# An antibody Fv on the N-terminal strands of ZapA

This Fv covers two β-strands near the N-terminus of the cell division protein ZapA from Dysgonomonas, along with part of the helix that follows them. The surface mixes long basic side chains, hydrophobic patches and exposed strand backbone.

ZapA sequence: MKEHFVITLRILDRVYRLKIHRKDEKKFRDAAVAIEKKTNQYRSHFAGAESKSLLDRDYLAMTTIQALSETEALEAKNKLFEDKIQSLIDELDVYLKQNR

Starting Fv: VH: EVQLVESGGGLVQPGGSLRLSCAASGFTFSNFNMNWVRQAPGKGLEWVGEILSKLFGGTTHYAESVKGRFTISRDDSKNSLYLQMNSLKTEDTAVYYCARGHGSFSPVGSPDGGMDPWGQGTTVTVSS VL: DIVMTQTPLSLSVTPGQPASISCKSSQSFLDSDGPGSINWVLQKPGQSPQRLIYELSNRSSGVPDRFSGSGSGTDFTLKISRVEAEDVGVYYCMQDYENPTFGQGTKLEIK

Folding the sequences together gives this model.
């Protein structure tokens, strides 16, 4: 079993080379697919006379902003869940001290 | 100027331990995978291990001959690569090089492929 | 691990003559979309190794154009069109597709 190995990712009109751990292969390949999907969605959205001279870098910037905003929202949600779990742990500790 | 400088080599008895350091300069260290390669006296090059950029996992991988005894680490804030060698054997006697590996995410054709640069090496002698 | 087998292990060449070093891998690792992870390293007498060729055929900065790398599948070749005295040393092929491995080395000497 190969632990580290080289993959290539096609993103827009470029091919990129990176060495990764086997456990990470799927998420990097899925990310490349997601980038293509999201940039295509933005390209289609602006495909009218209004789009002027938008470039692939513009669609990539839009994709990056969207992905990072979604990441921030998910991190905030995880923090909320973590706080609720800690609150339940604290409540359980009080209960155990009172009943032991 | 892109530079790697190894240090920490010396004479040690079998079963002993030694820690090697590699100081990097002239490039963005955190963007690169890093390697340790050794050369026994009069012999060819032997890869020892690799640590990926932390941007893409920071994971380590080792040659079978050293797995479980050697540990690679990096400190990106100090531009430094380390090799902790434990349970040393006479077969570990070699010149140890650090070498900059792949850029962690590079367009095909970029000049950051392979192993470049190499340090000057530091000598480890394991002898009773 | 991928085994890299070099031939010949020693080469003695008259200055101005060509030289060719073969490297064979135990399995293919070339990607269909790009050059393979095959490299050549030169170690001159008393010096550290230095990168000569990367990604199959790209010369490192400062490497003369008389050096060329090529190959496909499992067969790779380093050619020197006209050997010069400064070319003496040991040449290693190396793959870094996965666990990096080196060939045994080819010592080049001037006749």
């Amino acid at each position: 079993m190969k632990e580290h190995f080289v993959i290539t990712l096609r993103i827009l009109d470029r091919v990129y080379r990176l060495k990764i751990h086997r456990k990470d292969e799927k998420k990097f390949r899925d990310a490349a697919v997601a980038i293509e999907k999201k940039t295509n969605q933005y390209r289609s959205h602006f495909a009218g006379a209004e789009s002027k001279s938008l470039l692939d870098r513009d669609y990539l910037a839009m994709t990056t902003i969207q992905a990072l905003s979604e990441t921030e929202a998910l991190e905030a949600k995880n923090k909320l869940f973590e706080d609720k779990i800690q609150s339940l742990i604290d409540e359980l500790d009080v209960y155990l001290k009172q009943n032991r | 100027e892109v530079q790697l400088v190894e240090s920490g080599g010396g004479l040690v008895q079998p079963g002993g331990s030694l820690r090697l350091s590699c100081a990097a300069s002239g490039f963005t260290f955190s963007n690169f995978n890093m390697n340790w390669v050794r050369q026994a006296p009069g012999k060819g090059l032997e890869w020892v291990g690799e640590i990926l950029s932390k941007l893409f996992g920071g994971t380590t991988h080792y040659a079978e001959s050293v797995k479980g005894r050697f540990t690679i680490s990096r400190d990106d804030s100090k531009n430094s690569l380390y090799l902790q060698m434990n349970s040393l054997k006479t077969e570990d006697t070699a010149v140890y090089y650090c070498a900059r590996g792949h850029g962690s995410f590079s367009p095909v054709g970029s000049p950051d492929g392979g192993m470049d640069p190499w340090g000057q090496g530091t000598t480890v002698t394991v002898s009773s | 691990d991928i085994v890299m087998t070099q031939t010949p292990l020693s080469l003695s060449v008259t200055p101005g003559q060509p030289a060719s070093i073969s490297c064979k891998s135990s399995q293919s690792f070339l990607d269909s979309d790009g050059p393979g992870s095959i490299n050549w390293v030169l170690q001159k007498p008393g010096q550290s190794p230095q990168r000569l060729i990367y990604e199959l055929s790209n010369r490192s900065s400062g490497v003369p154009d008389r050096f060329s790398g090529s190959g496909s599948g499992t067969d790779f070749t380093l050619k020197i069109s006209r050997v010069e005295a400064e070319d003496v040393g040991v040449y290693y092929c190396m793959q870094d597709y996965e666990n990096p491995t080196f060939g045994q080395g080819t010592k080049l000497e001037i006749k």

All the structures and binding outcomes here come from computation, and none has been measured. Antibody residues are marked HC (heavy chain) or LC (light chain), and unmarked residues belong to ZapA. Numbering is sequential along each chain rather than following an antibody scheme. Each round modifies the current lead, meaning the best design so far, and is judged against it.

## Around R17 and K19

Round 1 makes LC D96E in CDR-L3, and predicted binding stays about the same. The aspartate forms a backbone hydrogen bond with ZapA K19, whereas the longer glutamate only grazes V6, R17 and K19. The charge is conserved, and losing the bond has no evident cost. The starting design remains the lead.

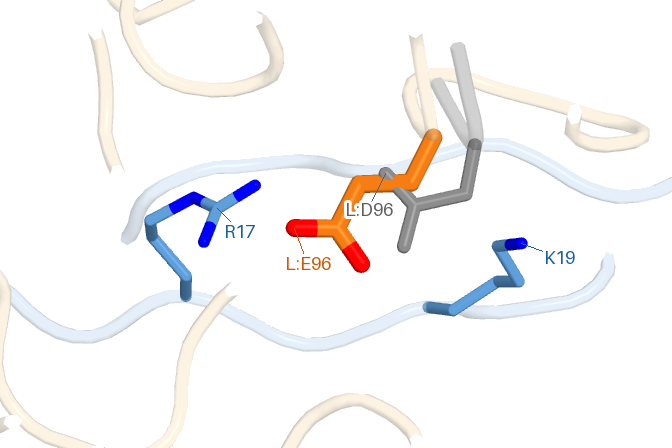
LC D96E near ZapA R17 and K19, with the old side chain gray, the new one orange and target residues blue. Here and below, any dashes link polar atoms that lie close in one sampled model; some don't hold up in repeat predictions, and the text doesn't count them.

In round 2, HC S106Y in CDR-H3 is predicted to improve binding. Serine pairs with R17 backbone to backbone. Tyrosine keeps that pairing, adds a hydrogen bond and lies against the arginine. An aromatic ring with a polar tip suits arginine's long stem and flat charged end, which may explain the gain. This becomes the current lead.

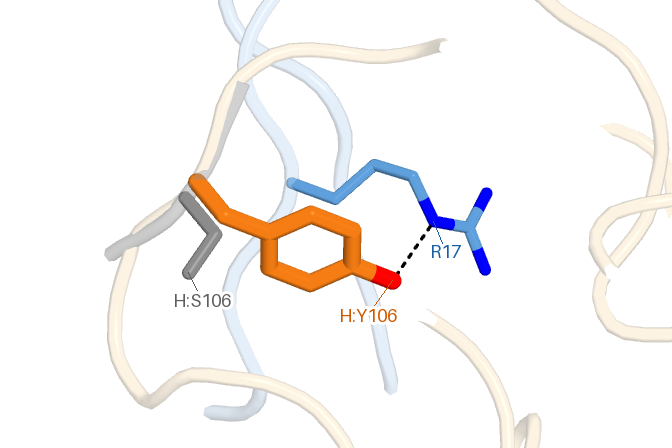
HC S106Y beside ZapA R17.

## The strand backbones and nearby hydrophobic side chains

Round 3 combines HC V108A in CDR-H3 with LC Y97L in CDR-L3 and is predicted to bind about equally well. Alanine retains valine's main-chain bond to V15 and its packing against V15 and R17. Leucine gives up tyrosine's packing with F5 and V6 but still bonds to the V6 backbone. Both positions may therefore work mainly through their main chains. Neither substitution is kept.

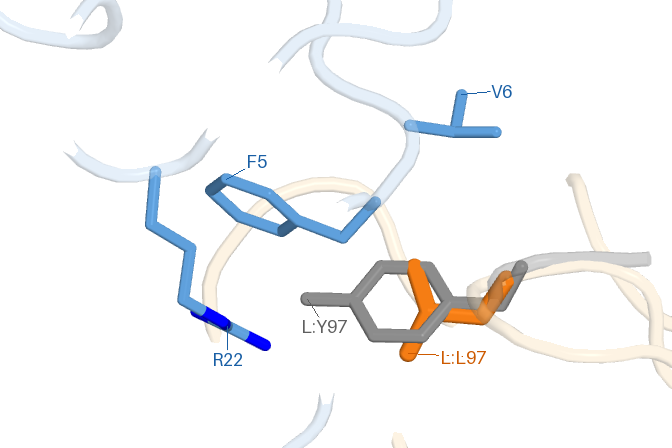
LC Y97L with ZapA F5, V6 and R22.

HC H102M and HC F105I, both in CDR-H3, come in round 4, and the result is expected to be a stronger binder. Histidine rests against K19, while flexible, nonpolar methionine reaches V6 as well. Isoleucine covers Y16 and L18, as phenylalanine does. Elsewhere, HC E50, HC L52 and HC T59 pick up packing against K19, I20 and H21, respectively. The credit cannot be divided, and both substitutions carry forward.

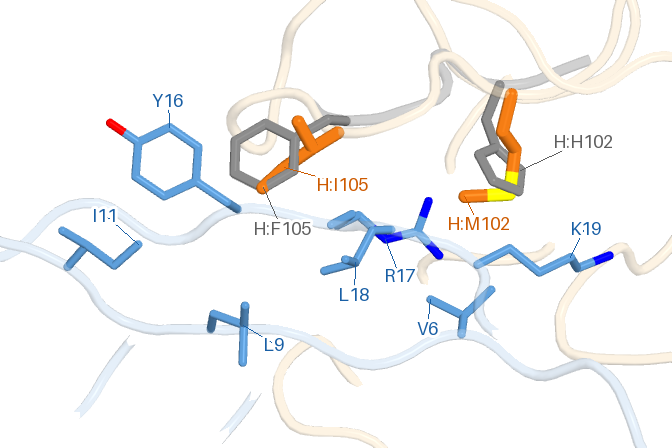
HC H102M and HC F105I among ZapA residues including V6, Y16, L18 and K19.

## K19, Y16 and the heavy-chain loops

Round 5 brings HC E50D in CDR-H2, HC S104E in CDR-H3 and LC E55L in CDR-L2, which together are predicted to impair binding severely. The shorter HC D50 contacts H4 and loses glutamate's salt bridge to K19. LC L55 still lies against R17 but has no charge to sustain a salt bridge there, and the extra hydrogen bond from HC Y106 disappears too. HC position 104 stays peripheral. Depriving K19 and R17 of their acidic partners is the likely cost, and the lead is unchanged.

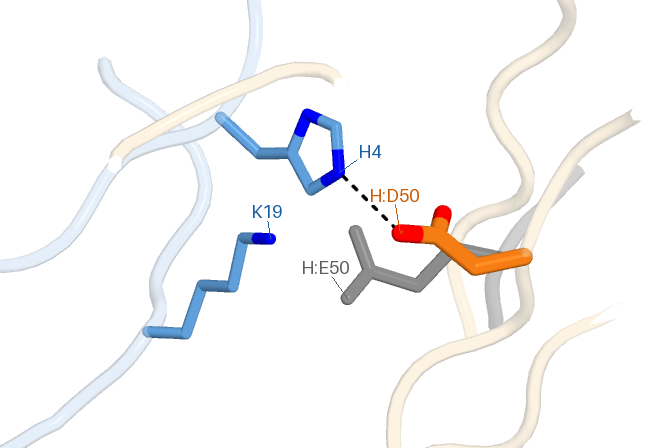
HC E50D with ZapA H4 and K19.

With HC P107G in CDR-H3, round 6 is predicted to bind far worse. Proline sits against Y16, while glycine makes no lasting contact with ZapA. HC E50 and HC L52 also lose packing around K19, although new contacts appear elsewhere. Proline restricts the backbone and glycine frees it, so this single substitution probably costs loop shape as well as nonpolar surface. The proline stays.

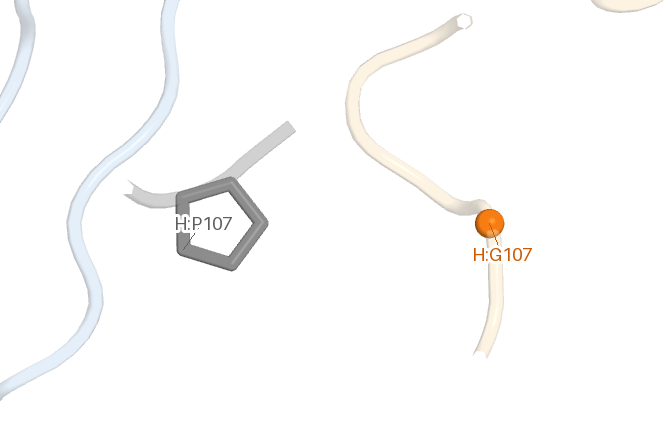
HC P107G, with the old binder laid onto the new pose.

## The N-terminal stretch and the L18–F28 patch

Round 7 tries HC E50W and HC L52I in CDR-H2 with LC N99W in CDR-L3, giving what is expected to be a weaker binder. HC W50 touches H4 and K19 but cannot replace the K19 salt bridge. Leucine at HC 52 fits against H4, K19 and I20, whereas isoleucine, which branches closer to the backbone, only skims H4 and K19. LC W99 trades a marginal K2 contact for packing with M1 and K2. That added surface apparently fails to offset the losses, and the set is dropped.

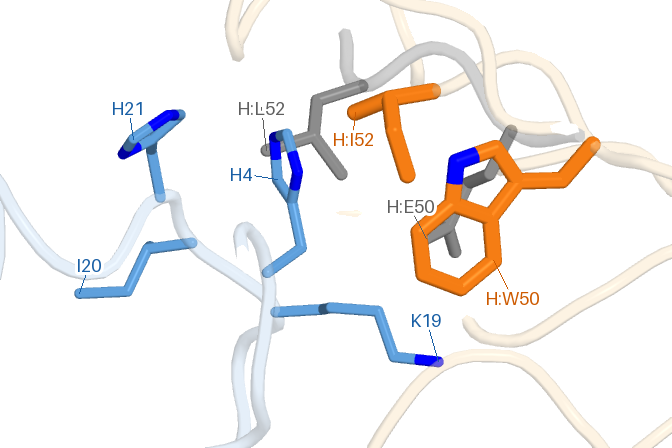
HC E50W and HC L52I near ZapA H4, K19, I20 and H21.

In round 8, HC F56L in CDR-H2, LC Y97A and LC N99D are jointly predicted to improve binding. Leucine covers the same patch as phenylalanine, formed by strand residue L18 and helix residue F28. Alanine sheds the packing against V6 but holds the backbone bond. Where asparagine hardly reaches K2, aspartate lies against it and forms a salt bridge, while neighboring LC E98 gains contact with F5. The new charge pair is a plausible cause, though it is not tested alone. All three substitutions enter the current lead.

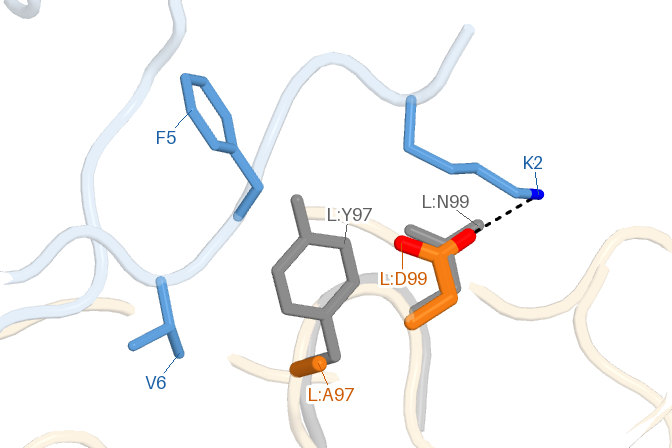
LC Y97A and LC N99D with ZapA K2, F5 and V6.

## CDR-H3 along the R14–K19 stretch

Round 9, HC M102L, leaves predicted binding essentially level. Leucine keeps methionine's contact with K19 and loses the one with V6, suggesting that reaching V6 is dispensable here. Methionine is retained.

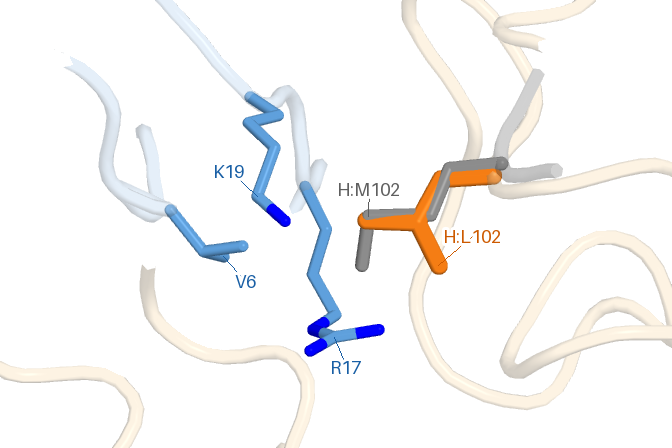
HC M102L near ZapA V6, R17 and K19.

Round 10 pairs HC V108P with LC D31E in CDR-L1 and is predicted to bind worse. Proline still touches V15 and R17, but the main-chain bond to V15 is gone, as fits a residue with no amide hydrogen. Adjacent HC P107 also loses contact with R14. At LC 31, aspartate only brushes T8, while glutamate packs against it and forms a salt bridge with R17. The broken strand pairing may outweigh those gains. Neither change is adopted.

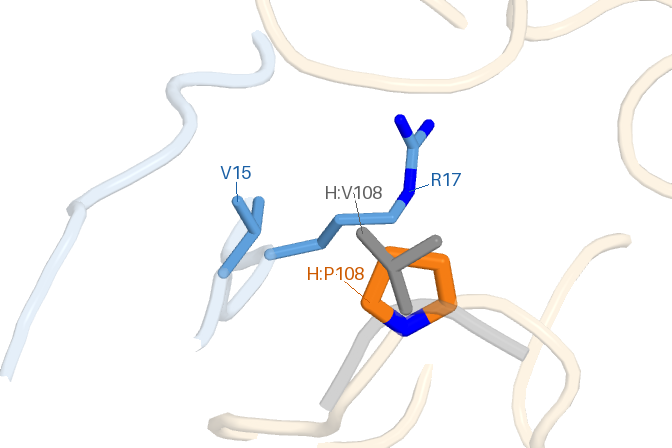
HC V108P beside ZapA V15 and R17.

HC V108Y, in round 11, is expected to make little difference to binding. Tyrosine preserves the V15 backbone bond and the packing with V15 and R17. Taken with the alanine and proline variants, this suggests that the bond matters more than side-chain size. The lead keeps valine.

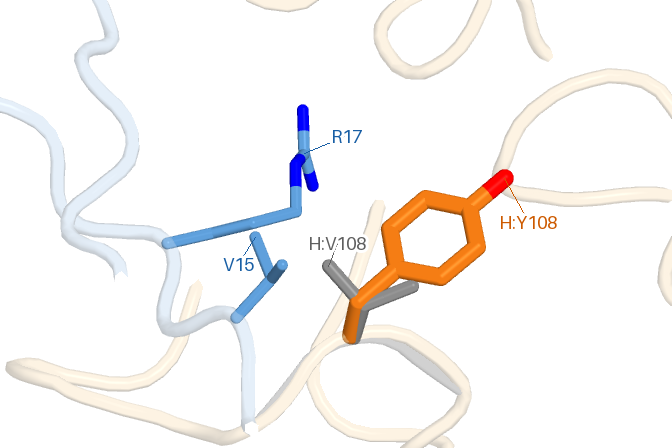
HC V108Y beside ZapA V15 and R17.

Round 12 introduces HC I105V, LC D31P and LC D99E, a combination predicted to impair binding. Valine touches Y16 and L18, where isoleucine in the current lead touches only L18, and LC position 31 remains marginal. LC E99 keeps the negative charge yet loses the K2 salt bridge and merely grazes H4. The LC D1 bridge to K2 and the extra HC Y106 bond to R17 also vanish. These polar losses look the likeliest explanation, and the variant is set aside.

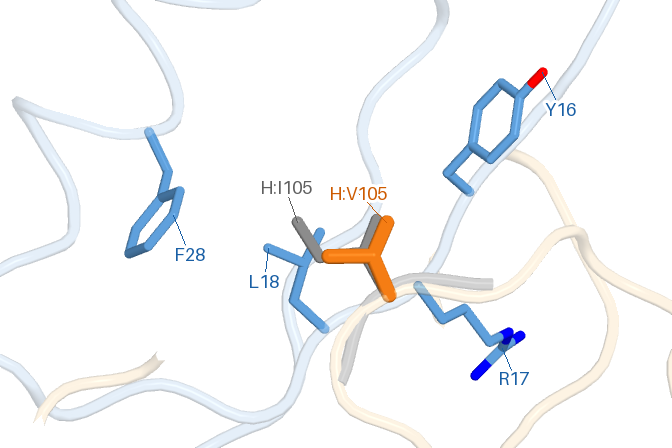
HC I105V with ZapA Y16, R17, L18 and F28.

With HC S104V, HC P107V and, in CDR-L3, LC P100W, round 13 is expected to yield a weaker binder. HC 104 and LC 100 make little contact before or after. HC V107 holds on to Y16 but loses R14, while R17 loses its salt bridge to LC E55 and its extra bond to HC Y106. This again fits a shaping role for HC P107, although the other substitutions could contribute. The current lead stands.

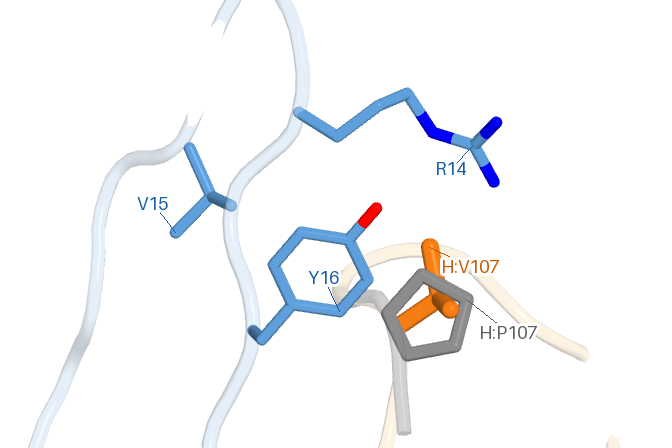
HC P107V near ZapA R14, V15 and Y16.

## CDR-L3 beside K2 and F5

Round 14 makes LC E98N, with no appreciable change in predicted binding. Like glutamate, neutral asparagine rests against K2 and F5 and makes a backbone hydrogen bond with K19, so the charge appears unnecessary. The substitution is not carried forward.

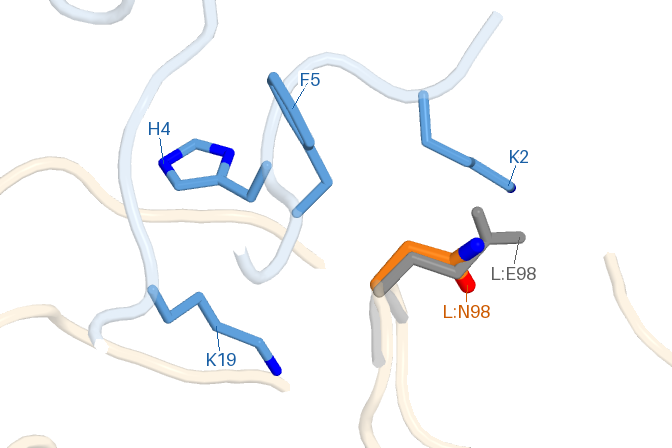
LC E98N with ZapA K2, H4, F5 and K19.

The LC E98D variant of round 15 is predicted to bind about as well as the lead. The shorter acid reproduces glutamate's contacts, and added packing between LC D31 and T8 brings no clear benefit. Glutamate stays.

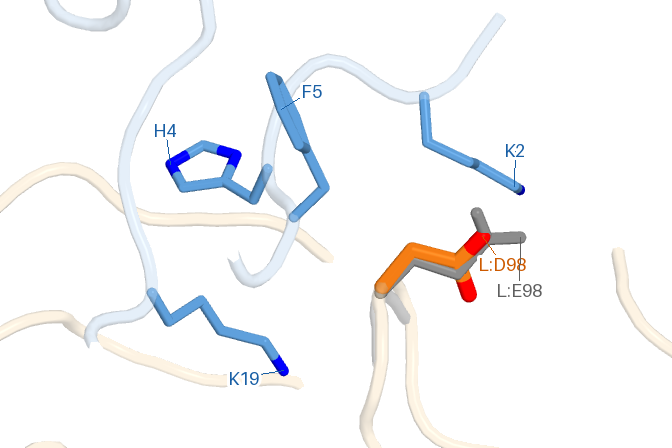
LC E98D near ZapA K2, H4, F5 and K19.

In round 16, LC E98L is predicted to be neutral for binding. Even a nonpolar side chain maintains the K2 and F5 packing, and the backbone bond with K19 persists. The position seems to supply a main-chain contact and some bulk, whatever its polarity. The lead does not change.

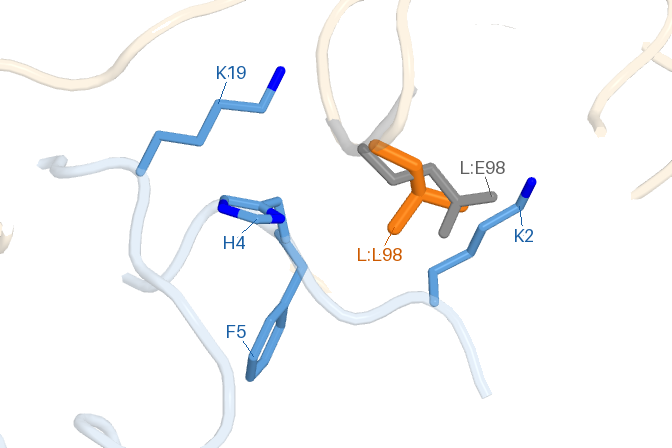
LC E98L among ZapA K2, H4, F5 and K19.

## What this ZapA surface wants

The best design overall comes from round 8 and carries HC F56L, HC H102M, HC F105I, HC S106Y, LC Y97A and LC N99D. It is predicted to bind far better than the start, with moderate confidence in the modelled interface.

Final Fv: VH: EVQLVESGGGLVQPGGSLRLSCAASGFTFSNFNMNWVRQAPGKGLEWVGEILSKLLGGTTHYAESVKGRFTISRDDSKNSLYLQMNSLKTEDTAVYYCARGMGSIYPVGSPDGGMDPWGQGTTVTVSS VL: DIVMTQTPLSLSVTPGQPASISCKSSQSFLDSDGPGSINWVLQKPGQSPQRLIYELSNRSSGVPDRFSGSGSGTDFTLKISRVEAEDVGVYYCMQDAEDPTFGQGTKLEIK

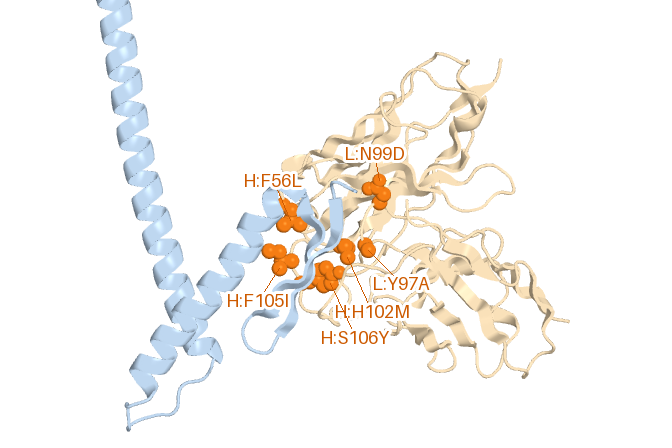
The final complex, with ZapA pale blue, the Fv pale orange and side chains that differ from the start as orange spheres.

The predictions favor well-placed acids opposite ZapA's basic residues: HC E50 for K19, LC E55 for R17 and LC D99 for K2. Length seems to matter along with charge, though that evidence comes from combined substitutions. Single substitutions support tyrosine at HC 106 against R17 and proline at HC 107 against Y16.

They also favor backbone pairing from HC 106 to R17, HC 108 to V15 and LC 97 to V6, surrounded by medium-sized nonpolar side chains. These are HC L52 by H4 and I20, HC L56 and HC I105 by L18, and methionine or leucine at HC 102 by K19. LC 97, LC 98 and HC 108 accept varied side chains while their backbone bonds survive. The changes to avoid, on these predictions, are replacing HC P107 (especially with glycine), putting proline at HC 108, and trading a salt bridge for hydrophobic bulk or for an acid that no longer meets its partner.